# A two-helix minibinder against a bacterial DUF3347 domain-containing protein

The surface that the binder covered on this bacterial DUF3347 domain-containing protein was mostly loop. Two methionines, a proline and a cysteine gave it a nonpolar middle, bordered by charged side chains and exposed backbone. Every structure here was predicted, and every effect was computed from the modelled interface rather than measured.

Target sequence: MKTYLITLLALFLSTVNIQAQKEKEHGHDDHLSILISEYMDFKNALVTDDFEKAQKHISNFSEEVKSNNEMNEHKEHQKKHEMHHAKMLAAVEVATASKNIEELRNSLEGITLELVKAVENQGYDKSALYVQFCPMANDGKGGKWMSDKEKIQNPYFGQKMHKCGATVREINE

Starting binder sequence: SREERIAKIASEIENNLEGERKLLDRLEDAIEKGASEDEIIDQRAKLAFAFGFAGDLIEELEEALQ

Predicted structure:
Amino acid sequence: MKTYLITLLALFLSTVNIQAQKEKEHGHDDHLSILISEYMDFKNALVTDDFEKAQKHISNFSEEVKSNNEMNEHKEHQKKHEMHHAKMLAAVEVATASKNIEELRNSLEGITLELVKAVENQGYDKSALYVQFCPMANDGKGGKWMSDKEKIQNPYFGQKMHKCGATVREINE
Amino acid sequence: SREERIAKIASEIENNLEGERKLLDRLEDAIEKGASEDEIIDQRAKLAFAFGFAGDLIEELEEALQ
Repeated sequence: MKTYLITLLALFLSTVNIQAQKEKEHGHDDHLSILISEYMDFKNALVTDDFEKAQKHISNFSEEVKSNNEMNEHKEHQKKHEMHHAKMLAAVEVATASKNIEELRNSLEGITLELVKAVENQGYDKSALYVQFCPMANDGKGGKWMSDKEKIQNPYFGQKMHKCGATVREINE
Repeated sequence: SREERIAKIASEIENNLEGERKLLDRLEDAIEKGASEDEIIDQRAKLAFAFGFAGDLIEELEEALQ
């Protein structure tokens, strides 16, 4: 009898914690959805070698990054979020100053990695997301990008080698 | 057109060859600096990927030539 009461209370507390976590992340989900949408348009413009479209979407992405207010962050996670935000701000600041598509492509992996961390920390349930990789990108250092499609369309090489890559991870599974 | 598709695939093969050369240079540099066995294995895997992708492009070229 007492053992079942403790078990039921633990299950109740677990469901409350899950609900509170979802409510905290809900505001971040709207912001995150906008970031992912602008990132995908930016990345896809790089796939088609379109500097002006890529520049437009990275500018939109940067504005959304800057509009985020850290006052809504949970205190327990504040230092981690500050580090991600600072790294993201630095990366988009360089990207928005780019004068050609090569400079934009040089910024892609840094922005990708910080966005993947945000997706992993907050959750994203609107679509499957794939981390993809081409080992020949960035002068053979390799380069990662995120896609909402399993089909490989390489943003580092664009039309020069648009099929170079493989999915190395699926995030929402 | 068929000719444009063939030219694009040929260009992709050329770009893959340049990527292979860069990966080989990175492997050579890693060996020269005495990199760990894990780093060498990682560089070899990247080079093997590039060789496999070259095979995919060759198959695509064969299809375009038919």

The binder had 66 residues, so all higher residue numbers belong to the target. Its first helix ran from target Gln159 and His162, across Met161 and Met136, to the loop at Asp139 and Gly140. Its second helix presented Lys46, Phe49, Ala50 and Phe53 to the nonpolar patch and paired Glu60 with target Lys163. Each candidate was made from, and compared with, the best design so far, called the baseline.

1. K8H was predicted to improve binding. Lys8, on the first helix, had hydrogen-bonded to target Gln159. The histidine lay against that residue and bonded to its backbone, while binder Glu12 gained a bond to the backbone of His162. A compact ring may have fitted this loop better than a flexible lysine. His8 entered the baseline.

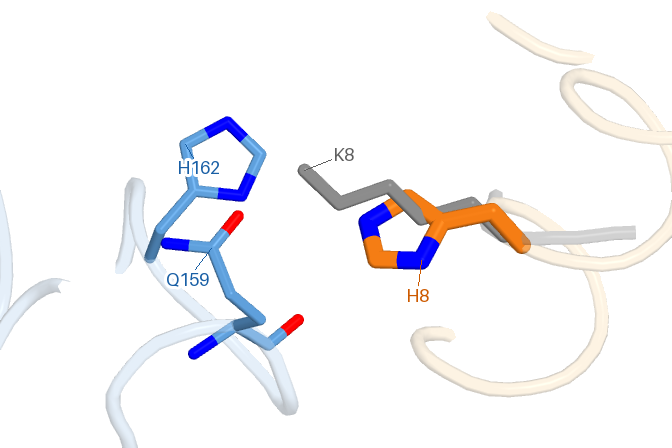
K8H, with the old side chain in gray, the new one in orange and target Gln159 and His162 in blue. These views use one predicted model apiece and draw its polar contacts as dashes; some don't hold up in repeat predictions, and the text doesn't count them.

2. S11G+R26Y gave a better predicted binder. Position 11 had no steady target contact before or after. Arg26 had rested on target Gly140 and Lys141, whereas the tyrosine met Gly140 and hydrogen-bonded to the backbone of Asp139. Binder Glu12 lost one bond to His162, and Lys46 lost its bond to the Lys141 backbone. The tyrosine seemed the likelier contributor, but the mutations were not separated, and both were kept.

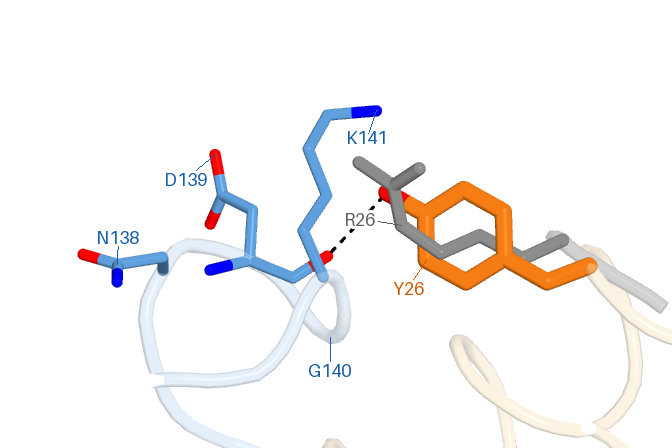
R26Y beside target Asn138, Asp139, Gly140 and Lys141.

3. With F53L, computed binding went down. Leucine at this second-helix position reached the same target residues as phenylalanine: Met161, Lys163 and Cys164. Binder Glu12 even regained a bond to His162, and Leu23 met Met136. The broader aromatic ring probably filled the site more completely, and Phe53 stayed.

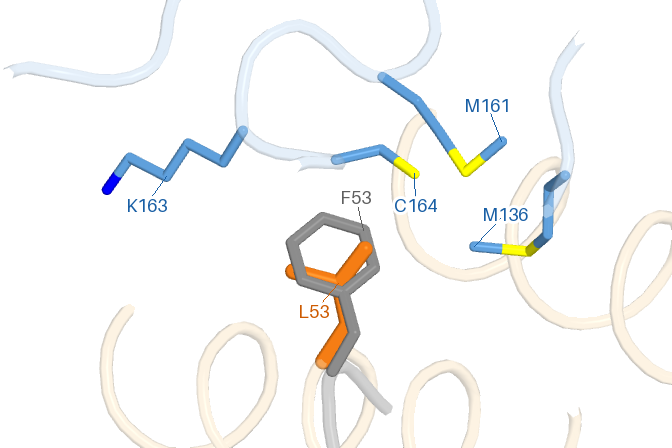
F53L among target Met136, Met161, Lys163 and Cys164.

4. A50V was predicted to destabilize the complex greatly and was dropped. Both side chains touched target Met136, but the surrounding contacts shifted. Binder Asn16 came off that methionine and Phe53 came onto it, while Tyr26 and Lys46 added contacts with Asp139 and Lys141, respectively. The branched valine may have crowded the space around Met136 in this baseline.

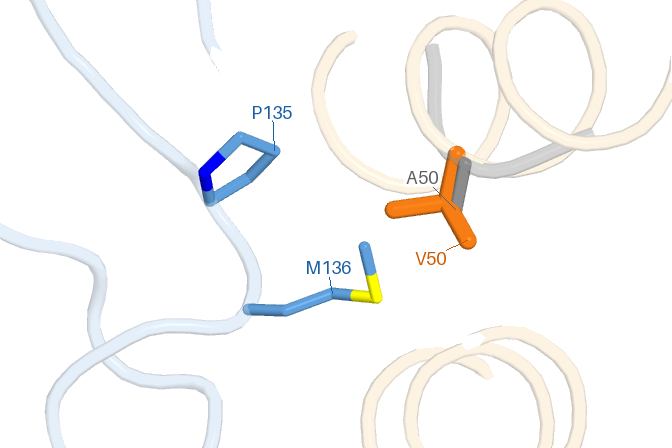
A50V next to target Pro135 and Met136.

5. Y26K made a much poorer predicted binder. Lysine still lay on target Gly140 but lacked the tyrosine's hydrogen bond to the Asp139 backbone, and farther along the helix His8 lost its bond to Gln159. This suggested that the tyrosine helped to seat the whole first helix, and the baseline retained it.

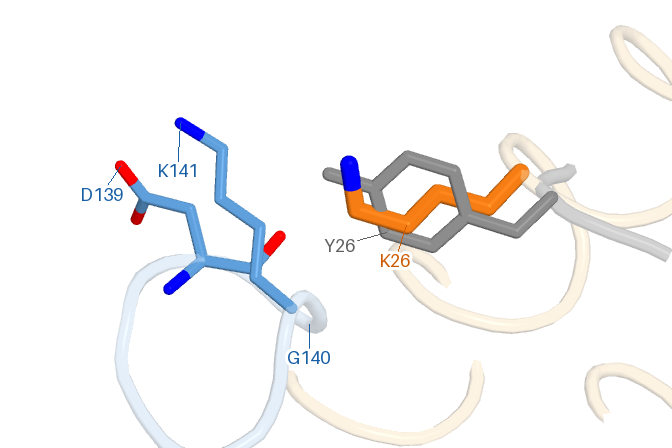
Y26K beside target Asp139, Gly140 and Lys141.

6. The predicted effect of F49A was strongly negative. Phe49, on the second helix, had covered target Pro135 and Gly165, and the alanine variant could not be placed reliably on the target. Proline and glycine offer a shallow surface well suited to a flat ring, which a methyl group presumably could not reach. Phe49 remained.

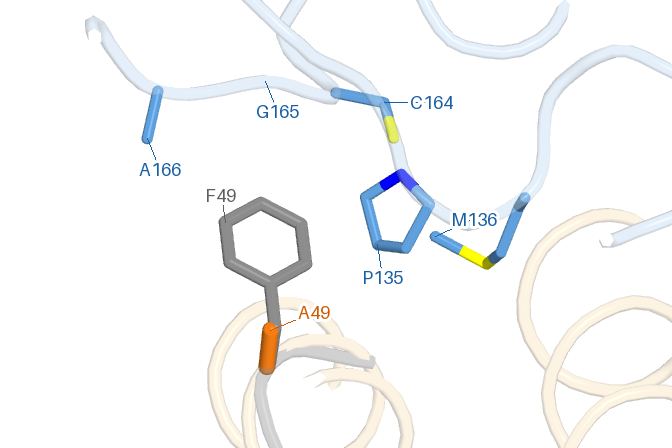
F49A, laid onto the baseline's pose, with target Pro135, Met136, Cys164 and Gly165.

7. A50K+E60D was predicted to impair binding severely, and neither mutation was kept. Ala50 had sat against target Met136, and Glu60 had formed a salt bridge with Lys163. No dependable arrangement emerged for the variant. A long charged residue in the nonpolar middle, a shorter acid at the edge, or both could have been responsible.

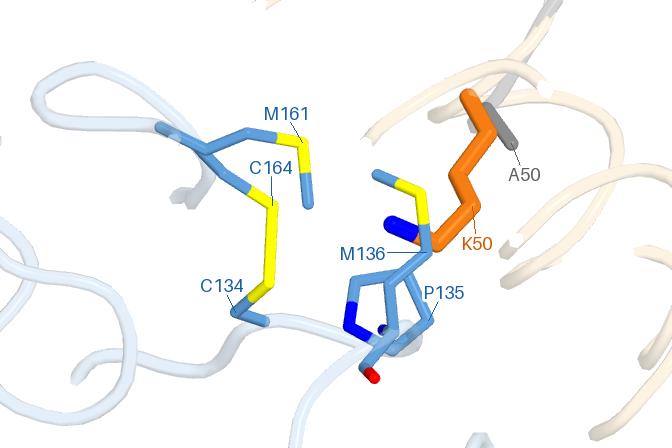
A50K, superimposed on the baseline's pose, near target Pro135, Met136, Met161 and Cys164.

8. Computed binding fell sharply with E12N. Glu12 had leaned on target Met161 and hydrogen-bonded to the backbone of His162. Asparagine touched Lys160 and Met161 but made no such bond, and the bond from binder His8 to Gln159 also disappeared. The reach or charge of glutamate apparently mattered, so the baseline was unchanged.

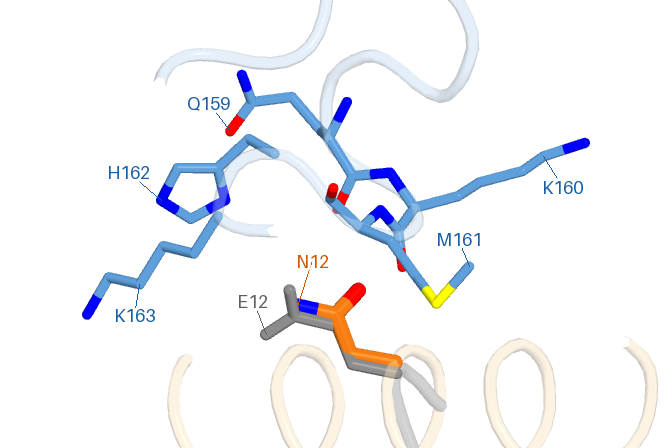
E12N against the target loop from Gln159 to Lys163.

9. N15L+N16A was predicted to stabilize the complex. Asn15 had bonded to the backbone of target Lys160 and touched Met161, whereas leucine nestled against both. Asn16 had contacted Met136, but alanine only grazed the two methionines, and binder Phe53 now reached Met136. Replacing two polar amides plausibly suited this greasy surface. The pair was carried forward together.

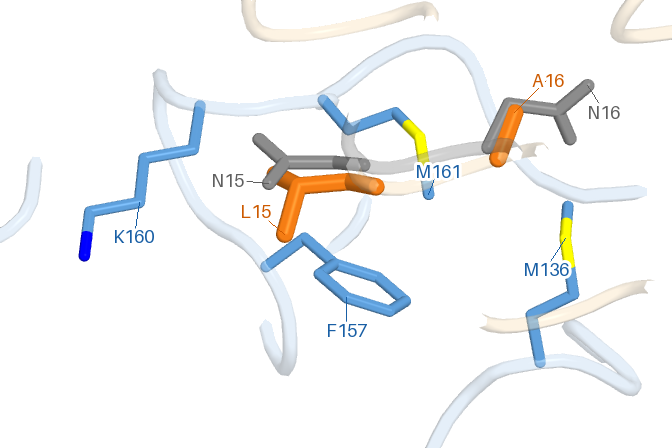
N15L+N16A with target Met136, Phe157, Lys160 and Met161.

10. K46N left computed binding essentially unchanged. Like lysine, asparagine lay against target Phe133 and Pro135, and binder Phe49 added a contact with Cys164. Neither length nor positive charge seemed essential at this second-helix position. With no clear gain, Lys46 stayed in the baseline.

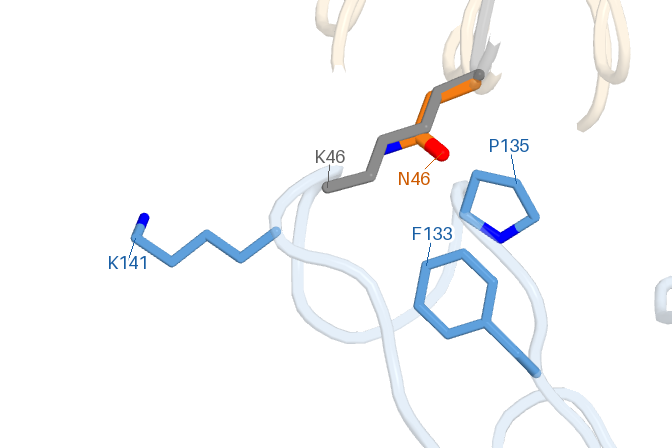
K46N near target Phe133, Pro135 and Lys141.

11. E12D produced a far poorer predicted binder and was set aside. Glu12 had been in contact with target Met161, and the aspartate variant had no trustworthy placement. Since the charge was preserved, the missing methylene was the likely problem, in agreement with the result for the similarly short asparagine.

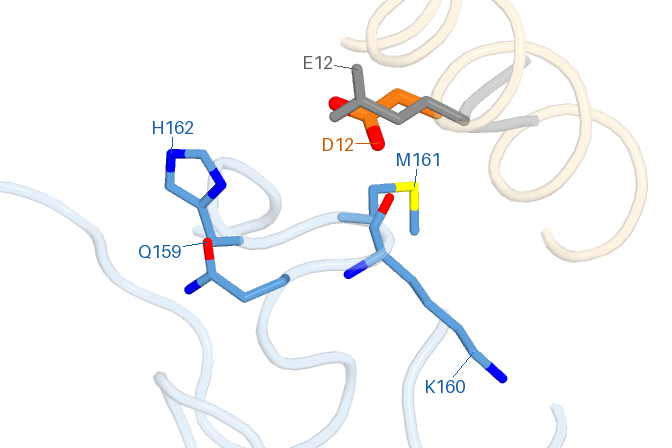
E12D beside target Gln159, Lys160, Met161 and His162.

12. For E20K+F53K, the predicted effect was large and negative, with the binding geometry left uncertain. Glu20 had only brushed target Met136, while Phe53 had spanned Met136, Met161, Lys163 and Cys164. Putting a charge in place of that central ring was the more obvious suspect, although the charge reversal at position 20 could not be excluded. Both were discarded.

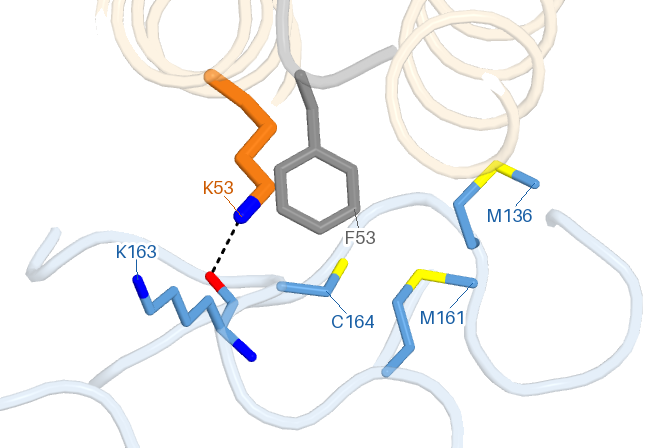
F53K among target Met136, Met161, Lys163 and Cys164.

13. L15A was predicted to impair binding. Alanine kept the leucine's target partners, Lys160 and Met161, but presumably buried less of them. Because Ala16 was present in both designs, the comparison indicated that the larger side chain at position 15 made a contribution of its own. Leu15 was retained.

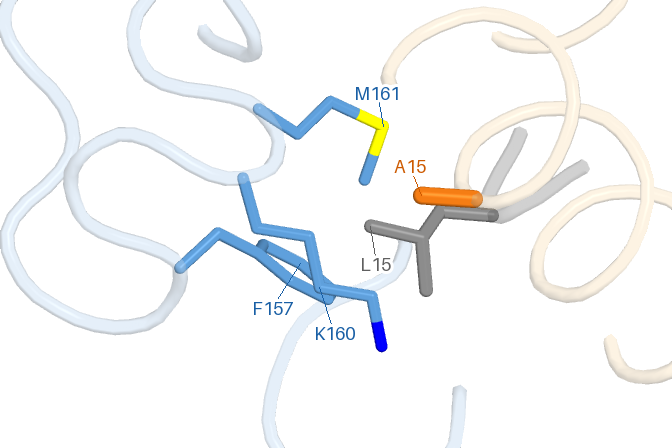
L15A facing target Phe157, Lys160 and Met161.

14. A50V, tried on the newer baseline, had a roughly neutral predicted effect. Valine touched target Pro135 as well as Met136, while binder Leu23 lost its contact with Pro135. The background differed from that of candidate 4 only by N15L+N16A, so the smaller residue at position 16 may have made room. Ala50 nevertheless stayed.

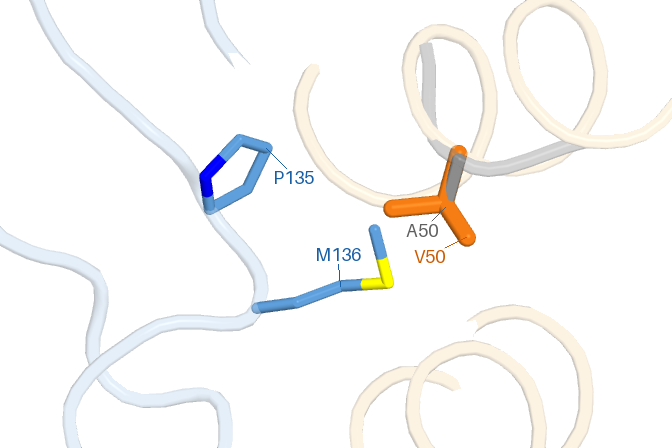
A50V with target Pro135 and Met136.

15. F49N sent computed binding steeply down and was not adopted. With the ring that had covered target Pro135 and Gly165 removed, the binder again lacked a well-defined position. A small polar amide, like alanine before it, appeared unable to replace that broad nonpolar face.

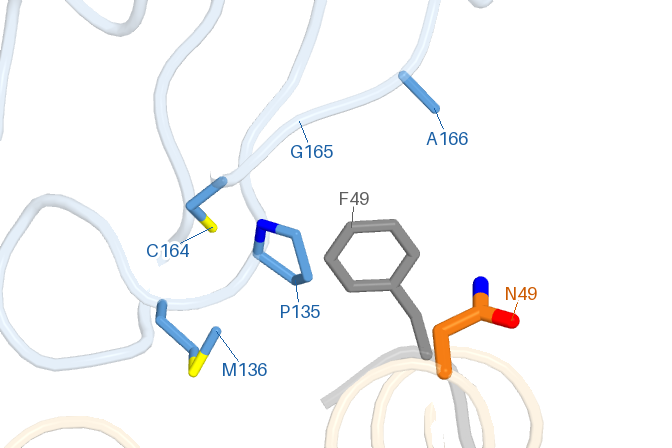
F49N, overlaid on the baseline's pose, with target Pro135, Met136, Cys164 and Gly165.

16. The H8T candidate was a poorer predicted binder. His8 had hydrogen-bonded to the backbone of target Gln159, whereas threonine made no lasting contact with the target. It was probably too short to bridge the gap at this end of the first helix, and His8 was kept.

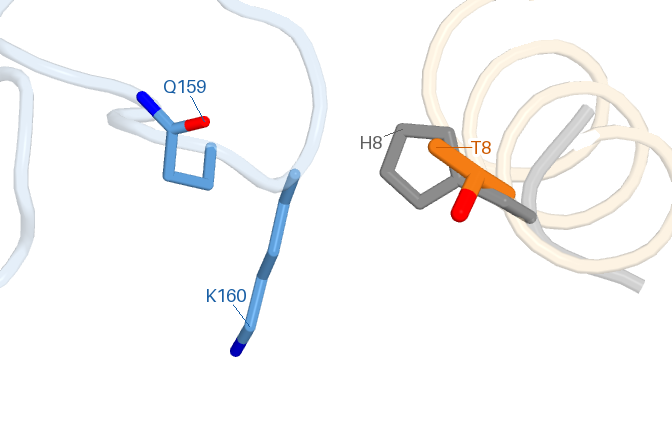
H8T near target Gln159 and Lys160.

17. L15P+E20Y was predicted to destabilize the complex. Proline held on to target Met161 but lost Lys160, and Tyr20, like the glutamate, only skimmed Met136. Binder His8 exchanged its bond to the Gln159 backbone for one to His162 and lay against both residues. Reduced packing and a proline within the helix were plausible causes, though neither mutation was isolated. The baseline stood.

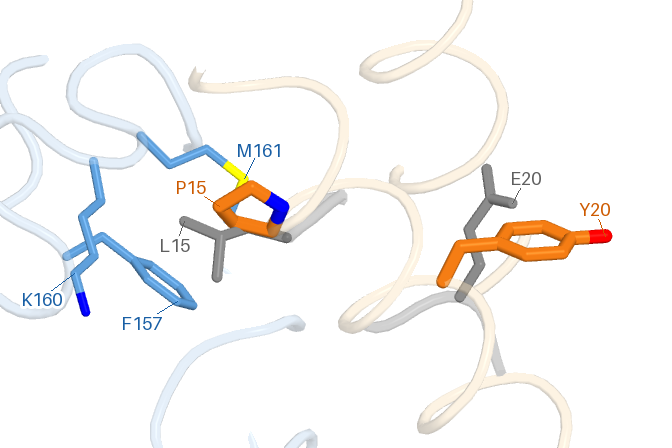
L15P+E20Y, shown with target Phe157, Lys160 and Met161.

18. Computed binding dropped heavily with K22P+A50R, and no credible complex was obtained. Lys22 had lain against target Asp139 in a salt bridge, and Ala50 had fitted against Met136. Proline would remove that charge pair and could distort the first helix, while arginine would bring bulk and charge to the nonpolar middle. Either might have sufficed, and neither was kept.

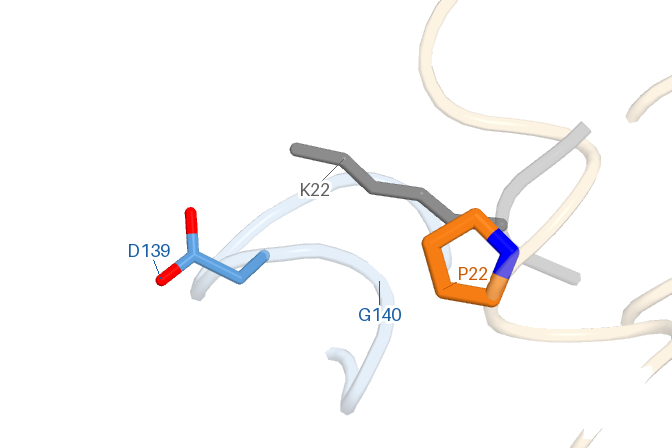
K22P beside target Asp139 and Gly140.

19. The predicted effect of L24R was positive, and it joined the baseline. Neither leucine nor arginine at this first-helix position made steady contact with the target, so the contacts did not explain the gain. An indirect effect on the binder's own surface or fold was possible.

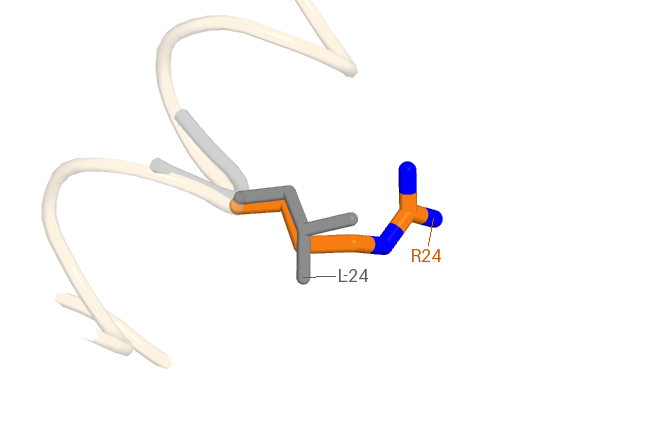
L24R, with no target residue close enough to be drawn.

The best design was candidate 19, carrying K8H+S11G+N15L+N16A+L24R+R26Y. It was a far better predicted binder than the starting design, and its interface was modelled with confidence.

Final binder sequence: SREERIAHIAGEIELALEGERKLRDYLEDAIEKGASEDEIIDQRAKLAFAFGFAGDLIEELEEALQ

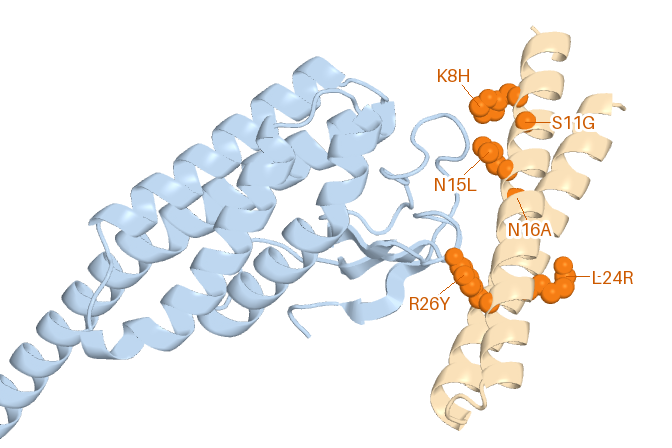
The whole final complex, with the target in pale blue, the binder in pale orange and the side chains that differ from the start as orange spheres.

Overall, the predictions favored a close nonpolar fit over the middle of the site. Binder Phe49 covered target Pro135 and Gly165, Phe53 spanned both methionines and Cys164, Leu15 lay on Lys160 and Met161, and Leu23 met Pro135 and Gly140. Position 50, against Met136, suited a small nonpolar residue, with valine tolerated only once Leu15 and Ala16 were present.

Around that middle, the predictions favored side chains long enough to reach the target's loops. His8 and Tyr26 bonded to the backbones of Gln159 and Asp139, and Glu12 extended to Met161. Lys22 and Glu60 formed salt bridges with Asp139 and Lys163, although neither was tested alone. Position 46 accepted asparagine, and arginine was preferred to leucine at position 24, outside the contact surface. The changes to avoid were shorter side chains at positions 8, 12 and 15 and loss of the aromatic rings at 26, 49 and 53. On the less certain evidence of paired mutations, the predictions also disfavored positive charges at 50 and 53 and prolines within the first helix.